# Designing a minibinder against a DUF1653 domain

A tryptophan sits on a strand of the target, a DUF1653 domain-containing protein, among phenylalanine, tyrosine and histidine rings. The binder facing it is a helical miniprotein of 84 residues. All structures and binding outcomes here are computed predictions, not laboratory measurements.

Target sequence: MSPTKFKPGDKVRCVGSRGYLFTTGKVYVVEKYIPETHHEHFTWPDYVSVVDDAGRRVECHASRFVRA

Starting binder: SSELKKEFAKLAKQIRKLSSSAKRELSEKLRESFPEAVSGTVVPIDGDDEGSEILLRKVYPKYSTSPSGLRKLISILRRVIKNN

This is the structural model for those sequences.
């Protein structure tokens, strides 16, 4: 299991909003952290689930956030 | 089989290099072809890599356990690449 970058409840700041209803610089709360997923021939990056500016629960690359 | 999983990985890597419209087409085809695996999944349309990737992450573990599931998935990827 890859190291855990974030945990549910963590406060994180958006550093990449492209394609999402996020505001760069705004703080969000992590609802779910999805670690890197390893398969035989490829790996998917880690994801986070947060509530966007429209109140929807969405998933995105964890790299869009830094710890606030 | 390992060969089919390897082919899937190769095609998925190629799609990552394609346009946003190719990735949106992939998301549409995945929803059409695997509704029970992706039903209720919210993806941002403008979240190019994330959107189709989120759906693939739900589909692959379920359908990669058999040659027929892998061939169906590969066929979809090949179609998206051909169209773009």
């Amino acid at each position: 299991m890859s190291p855990t970058k974030f945990k549910p409840g963590d406060k994180v700041r958006c550093v990449g909003s492209r394609g999402y209803l996020f505001t760069t610089g705004k703080v969000y709360v992590v609802e779910k952290y999805i670690p890197e997923t390893h398969h035989e021939h490829f790996t998917w990056p880690d994801y986070v689930s947060v509530v966007d500016d429209a109140g929807r629960r969405v998933e995105c690359h964890a790299s869009r956030f830094v710890r606030a | 089989s390992s060969e089919l999983k390897k082919e899937f990985a190769k095609l998925a890597k190629q799609i990552r290099k394609l346009s946003s419209s190719a990735k949106r087409e992939l998301s549409e085809k995945l929803r059409e072809s695997f509704p029970e695996a992706v039903s209720g999944t919210v993806v941002p349309i403008d979240g190019d890599d994330e959107g189709s990737e989120i759906l693939l992450r739900k589909v692959y573990p379920k359908y990669s356990t058999s040659p027929s599931g892998l061939r169906k998935l590969i066929s979809i990827l090949r179609r998206v690449i051909k169209n773009n």

That tryptophan is target W44. The binder's first helix lies against it and against target H41 and F42, a binder loop reaches target Y20 and V58, and the third helix crosses target W44, Y47 and H61. Each step edits the template, meaning the best design so far, and is compared with it.

## The tryptophan's surroundings and the binder loop

It is through P61→E that the binder is first modified, and its predicted affinity rises. The proline, in the third helix, has no lasting partner, whereas glutamate hydrogen-bonds to target H39 and W44, whose ring NH groups plausibly suit a carboxylate. Binder S2 loses its hydrogen bonds to target E40 and H41. E61 enters the template.

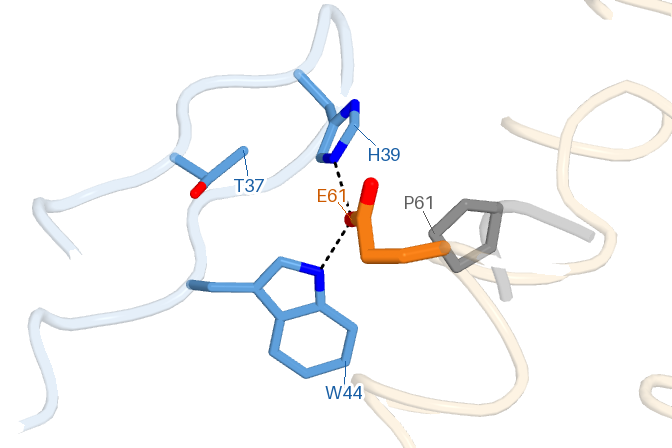
P61→E beside target T37, H39 and W44, with the old side chain gray, the new one orange and target residues blue. The close-ups each come from a single predicted structure, whose polar contacts are dashed; only those that persist from model to model count as bonds in the text.

The A12→L + P44→A + S52→T step seems to help modelled binding. In the first helix, leucine reaches target F42 and W44, which alanine does not. In the loop, A44 trades proline's contact with target V58 for G19, stays against Y20 and adds a backbone hydrogen bond to it. Binder position 52 remains off the interface. The credit cannot be divided here, and all three edits are carried forward.

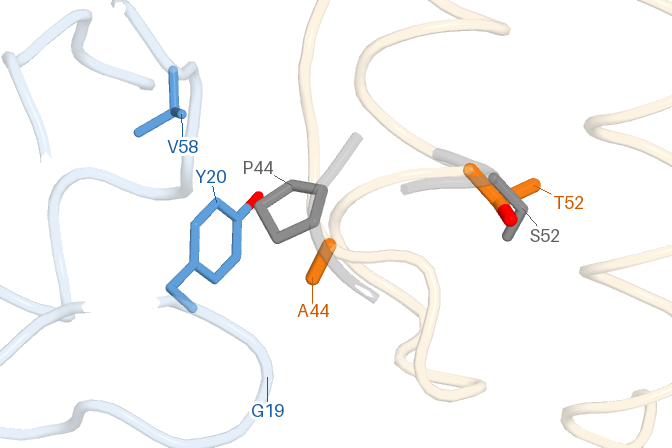
P44→A and S52→T, with target G19, Y20 and V58.

A change is made to the loop, A44→L, and predicted binding declines. Leucine loses alanine's hold on target G19 and Y20, while binder V42 and V43 come away from target V58 and E59. The larger side chain probably does not fit, unseating its neighbours.

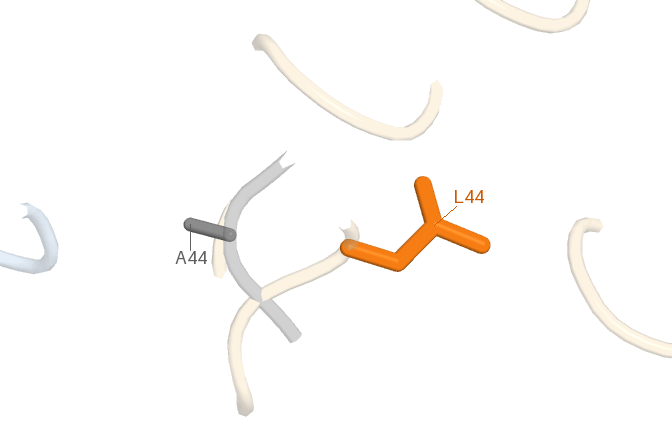
A44→L, with the old binder laid onto the new pose.

With K6→Q + A44→V + E50→K, expected affinity holds steady. Binder position 6 only grazes target H41 either way, and valine keeps alanine's loop contacts. K50 gives up glutamate's contacts with target C60, H61 and R64, but binder D49 takes over the salt bridge to R64, perhaps compensating. A tie leaves the template unchanged.

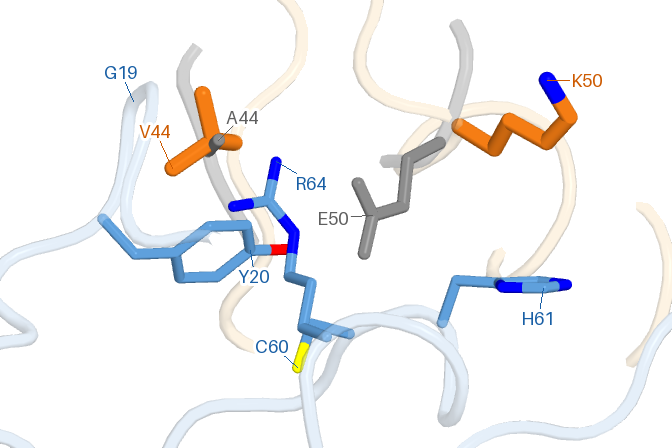
E50→K and A44→V, with target G19, Y20, C60, H61 and R64.

## The helices across the aromatic strands

The L56→F edit seems to hurt predicted binding badly. Both side chains rest on target W44 from the third helix, but binder I54 now loses target Y47 and H61. The bulkier ring may push the helix out of position.

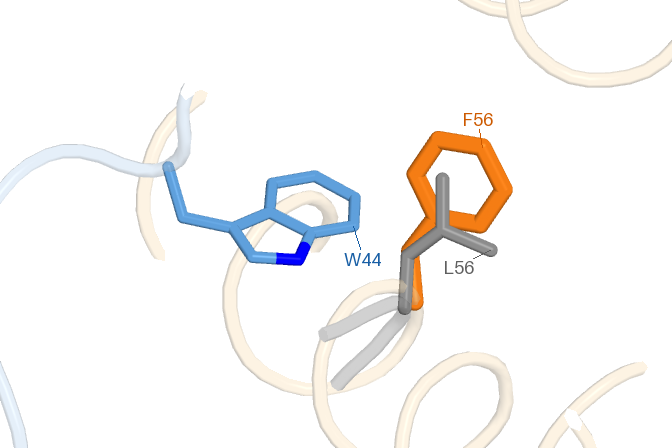
L56→F beside target W44.

The binder next receives F8→I + I54→Q + R57→W, and computed binding declines sharply. I8 loses phenylalanine's contact with target F42 and W44. Q54 gains hydrogen bonds to target Y20 and the E59 backbone but leaves C60 and H61. W57 lies against target I34, W44, Y47 and E59, without arginine's hydrogen bonds to T37 and the backbone of P35 and P45. Any of these losses could contribute.

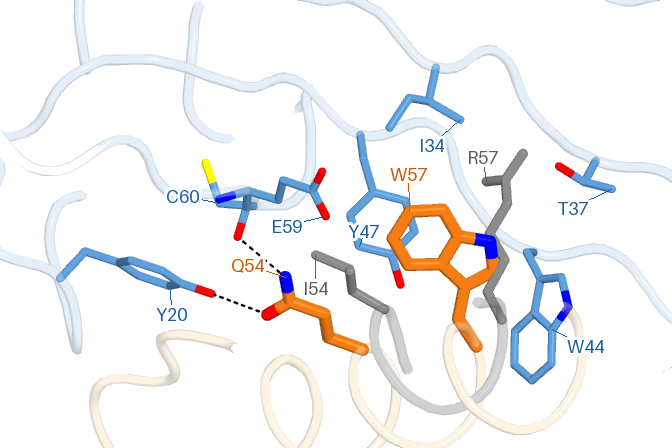
R57→W and I54→Q among target Y20, I34, T37, W44, Y47, E59 and C60.

Through E50→Y the third helix is modified again, and predicted affinity holds steady. Tyrosine leans on target P45 and H61, giving up the salt bridge to R64, which therefore looks dispensable. Binder E61 also loses its hydrogen bonds, at no evident net cost.

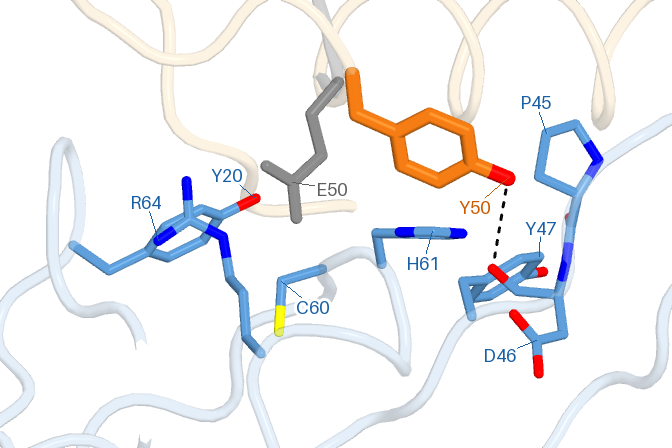
E50→Y near target P45, H61 and R64.

The A9→H + K58→M + E61→Q step seems to hurt modelled binding severely. H9 keeps alanine's contacts with target H41 and F42 and adds a hydrogen bond to the H41 backbone. M58 forfeits a salt bridge to target E59, and Q61 bonds to target T37 instead of H39 and W44. Removing the charges may be costly, though the histidine cannot be cleared of blame.

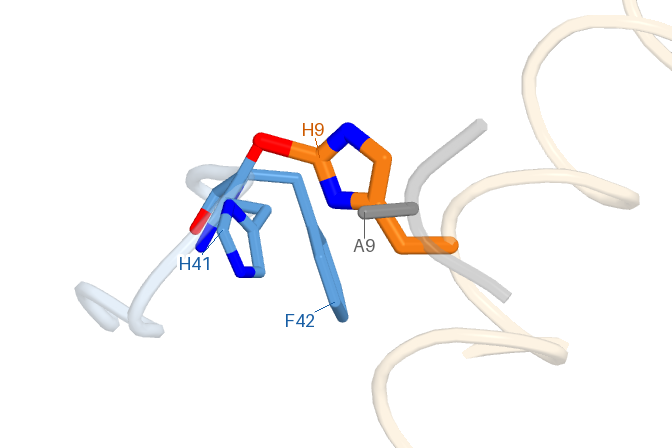
A9→H beside target H41 and F42.

A single edit is made to the binder, R57→L, and the predicted outcome is weaker binding. Leucine still covers target W44 and Y47, but its side chain cannot hydrogen-bond to T37 or the backbone of P35 and P45. Nonpolar contact alone appears insufficient here.

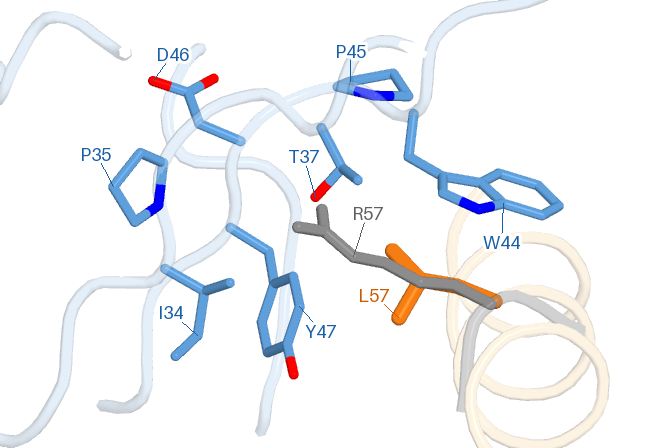
Binder R57→L among target P35, T37, W44, P45 and Y47.

With R16→F in the first helix, computed affinity stays level. Arginine's hydrogen bond to the backbone of target T43 disappears, and phenylalanine finds no stable partner, suggesting that this bond contributes little.

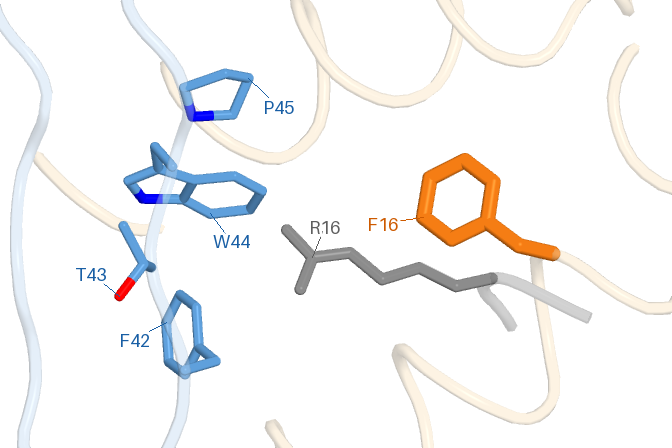
R16→F near target F42, T43, W44 and P45.

The binder's R57→K edit seems to hurt predicted binding. Lysine preserves the charge and the contact with target W44 and Y47, yet loses the same hydrogen bonds as leucine and tryptophan. The site probably needs arginine's broad guanidinium group, which donates in several directions at once.

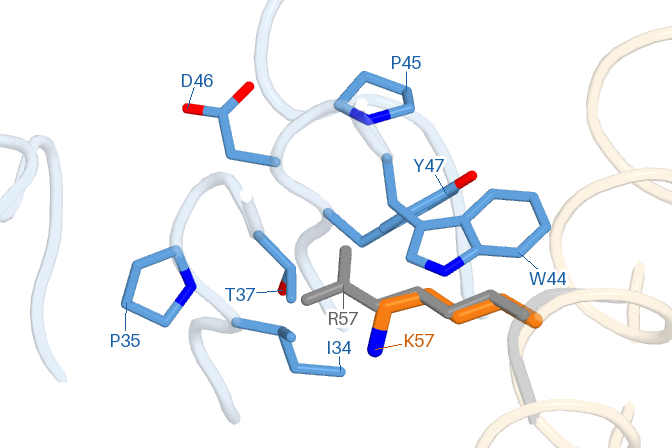
Binder R57→K among target P35, T37, W44, P45 and Y47.

## The third helix and its flanks

A change is made just before the third helix, D48→S, and expected binding is unchanged. Neither side chain holds on to the target, so there is apparently little to lose.

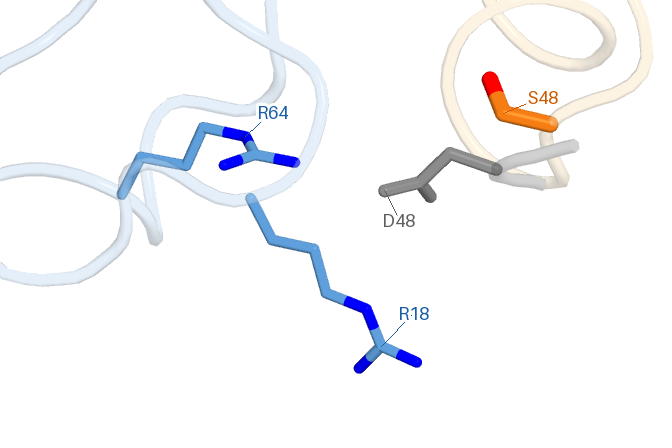
D48→S with target R18 and R64.

When the binder is modified through L56→S, its predicted affinity falls. Small, polar serine only brushes target W44, which leucine sits firmly against. Taken with the phenylalanine result, this suggests a need for a medium-sized nonpolar side chain.

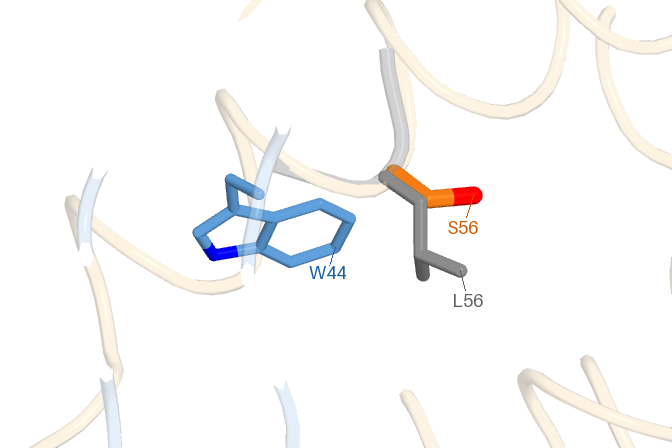
L56→S beside target W44.

The T52→S edit seems to do nothing to modelled binding. Neither residue engages the target. Because this restores the starting serine, the earlier joint gain probably comes from binder L12, A44 or both.

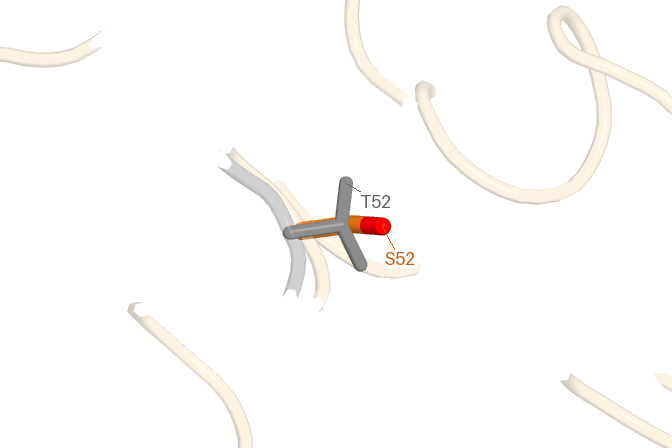
A close-up of T52→S in the binder.

The binder receives K58→Q, and computed binding declines. Neutral glutamine scarcely reaches target E59, lysine's salt-bridge partner, and the binder loop loses its backbone hydrogen bond to target Y20. The charge pair likely helps seat this side of the interface.

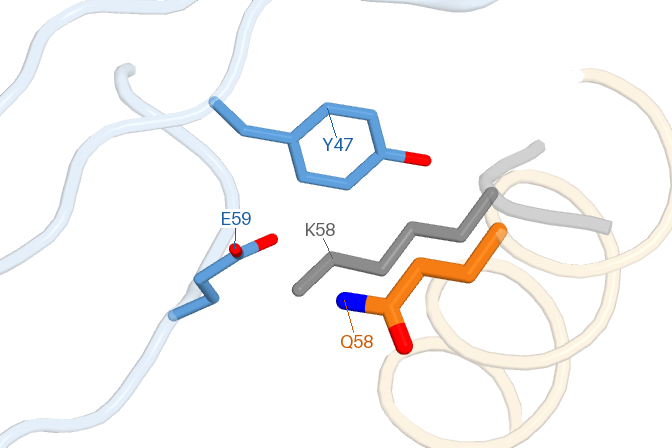
K58→Q with target Y47 and E59.

## The first helix and the loop

Through R16→P the first helix is modified, and predicted affinity holds steady. The hydrogen bond to target T43 again goes without penalty. Proline usually strains a helix, and the contacts do not explain why it is tolerated.

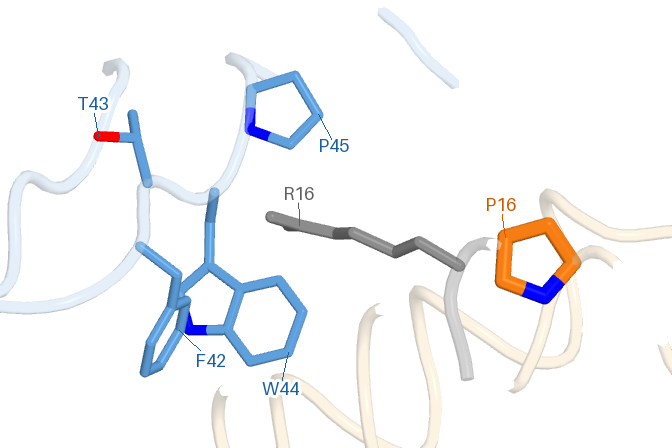
R16→P near target F42, T43, W44 and P45.

The L12→I + V42→S + K58→M step seems to hurt expected binding. I12 keeps target W44 but loses F42. S42 retains backbone pairing with target E59, exchanging contact with V58 for a hydrogen bond to the backbone of target R57. M58 drops the salt bridge, a plausible cause given K58→Q, though the other edits may contribute.

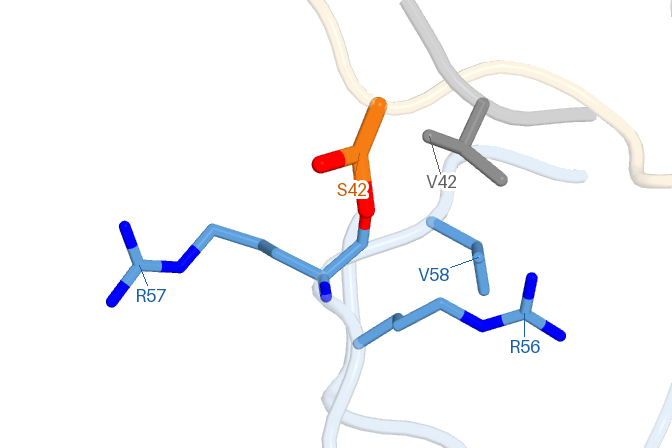
V42→S beside target R56, R57 and V58.

A combined change is made, L12→F + A44→I + E53→D, and predicted binding declines. F12 keeps leucine's partners, and binder position 53 still only skims the target. I44 moves from target G19 and Y20 to E59, binder I45 takes its place, and binder V42 loses its backbone pairing. This loop disturbance recalls A44→L, although the edit is not isolated.

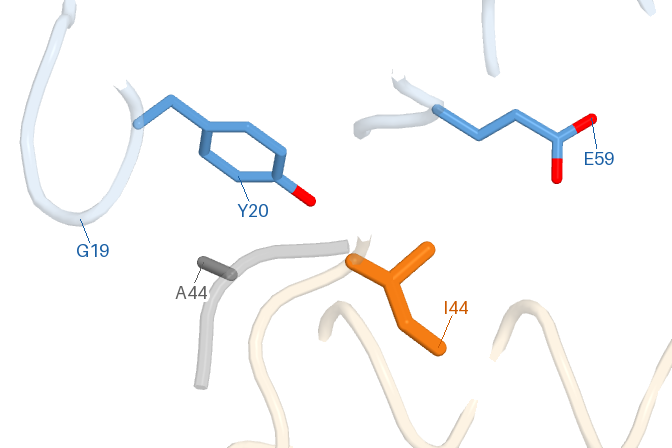
A44→I with target G19, Y20 and E59.

With D48→N in the loop, computed affinity stays about the same. Aspartate has no lasting partner, and asparagine makes only glancing contact with target R18, G19, Y20 and R64. As with serine, removing the charge seems not to matter.

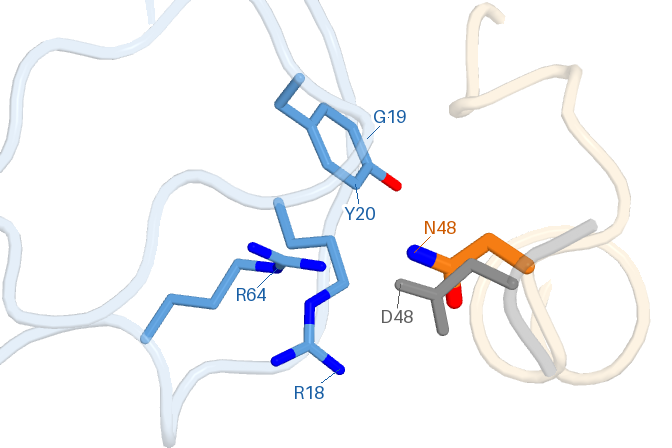
D48→N near target R18, G19, Y20 and R64.

## The whole interface

The best design carries A12→L + P44→A + S52→T + P61→E and is predicted to bind far better than the start, with a confidently modelled interface.

Final binder: SSELKKEFAKLLKQIRKLSSSAKRELSEKLRESFPEAVSGTVVAIDGDDEGTEILLRKVYEKYSTSPSGLRKLISILRRVIKNN

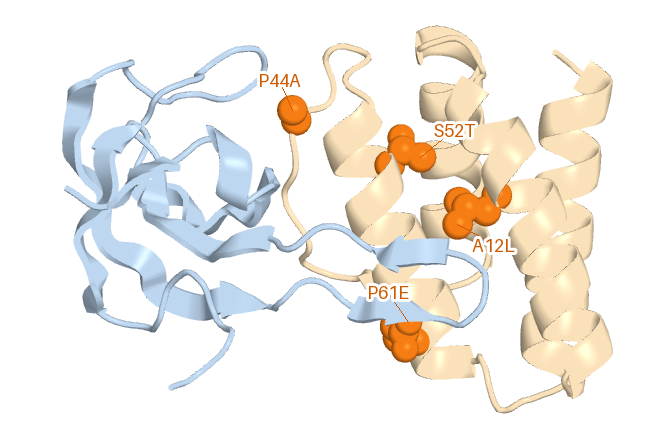
The final complex, with the target pale blue, the binder pale orange and side chains that differ from the start as orange spheres.

The predictions favor a nonpolar cover over target F42 and W44, supplied by binder F8, L12, L56 and Y60. At position 56, leucine does better than serine and much better than phenylalanine. Nearby, binder I54 lies across target Y47 and H61, though it is never edited alone.

They also favor specific polar partners on the third helix: arginine at 57 for target T37 and the nearby backbone, lysine at 58 for target E59, and glutamate rather than proline at 61, facing target H39 and W44. In the binder loop, they favor a small residue at 44 against target G19 and Y20, with V42 paired to the target's backbone.

Binder positions 16, 48, 50 and 52 tolerate the replacements tried. The edits to avoid, by these predictions, are those that put leucine or isoleucine at binder position 44, markedly resize L56, replace R57 even with lysine, or neutralize K58.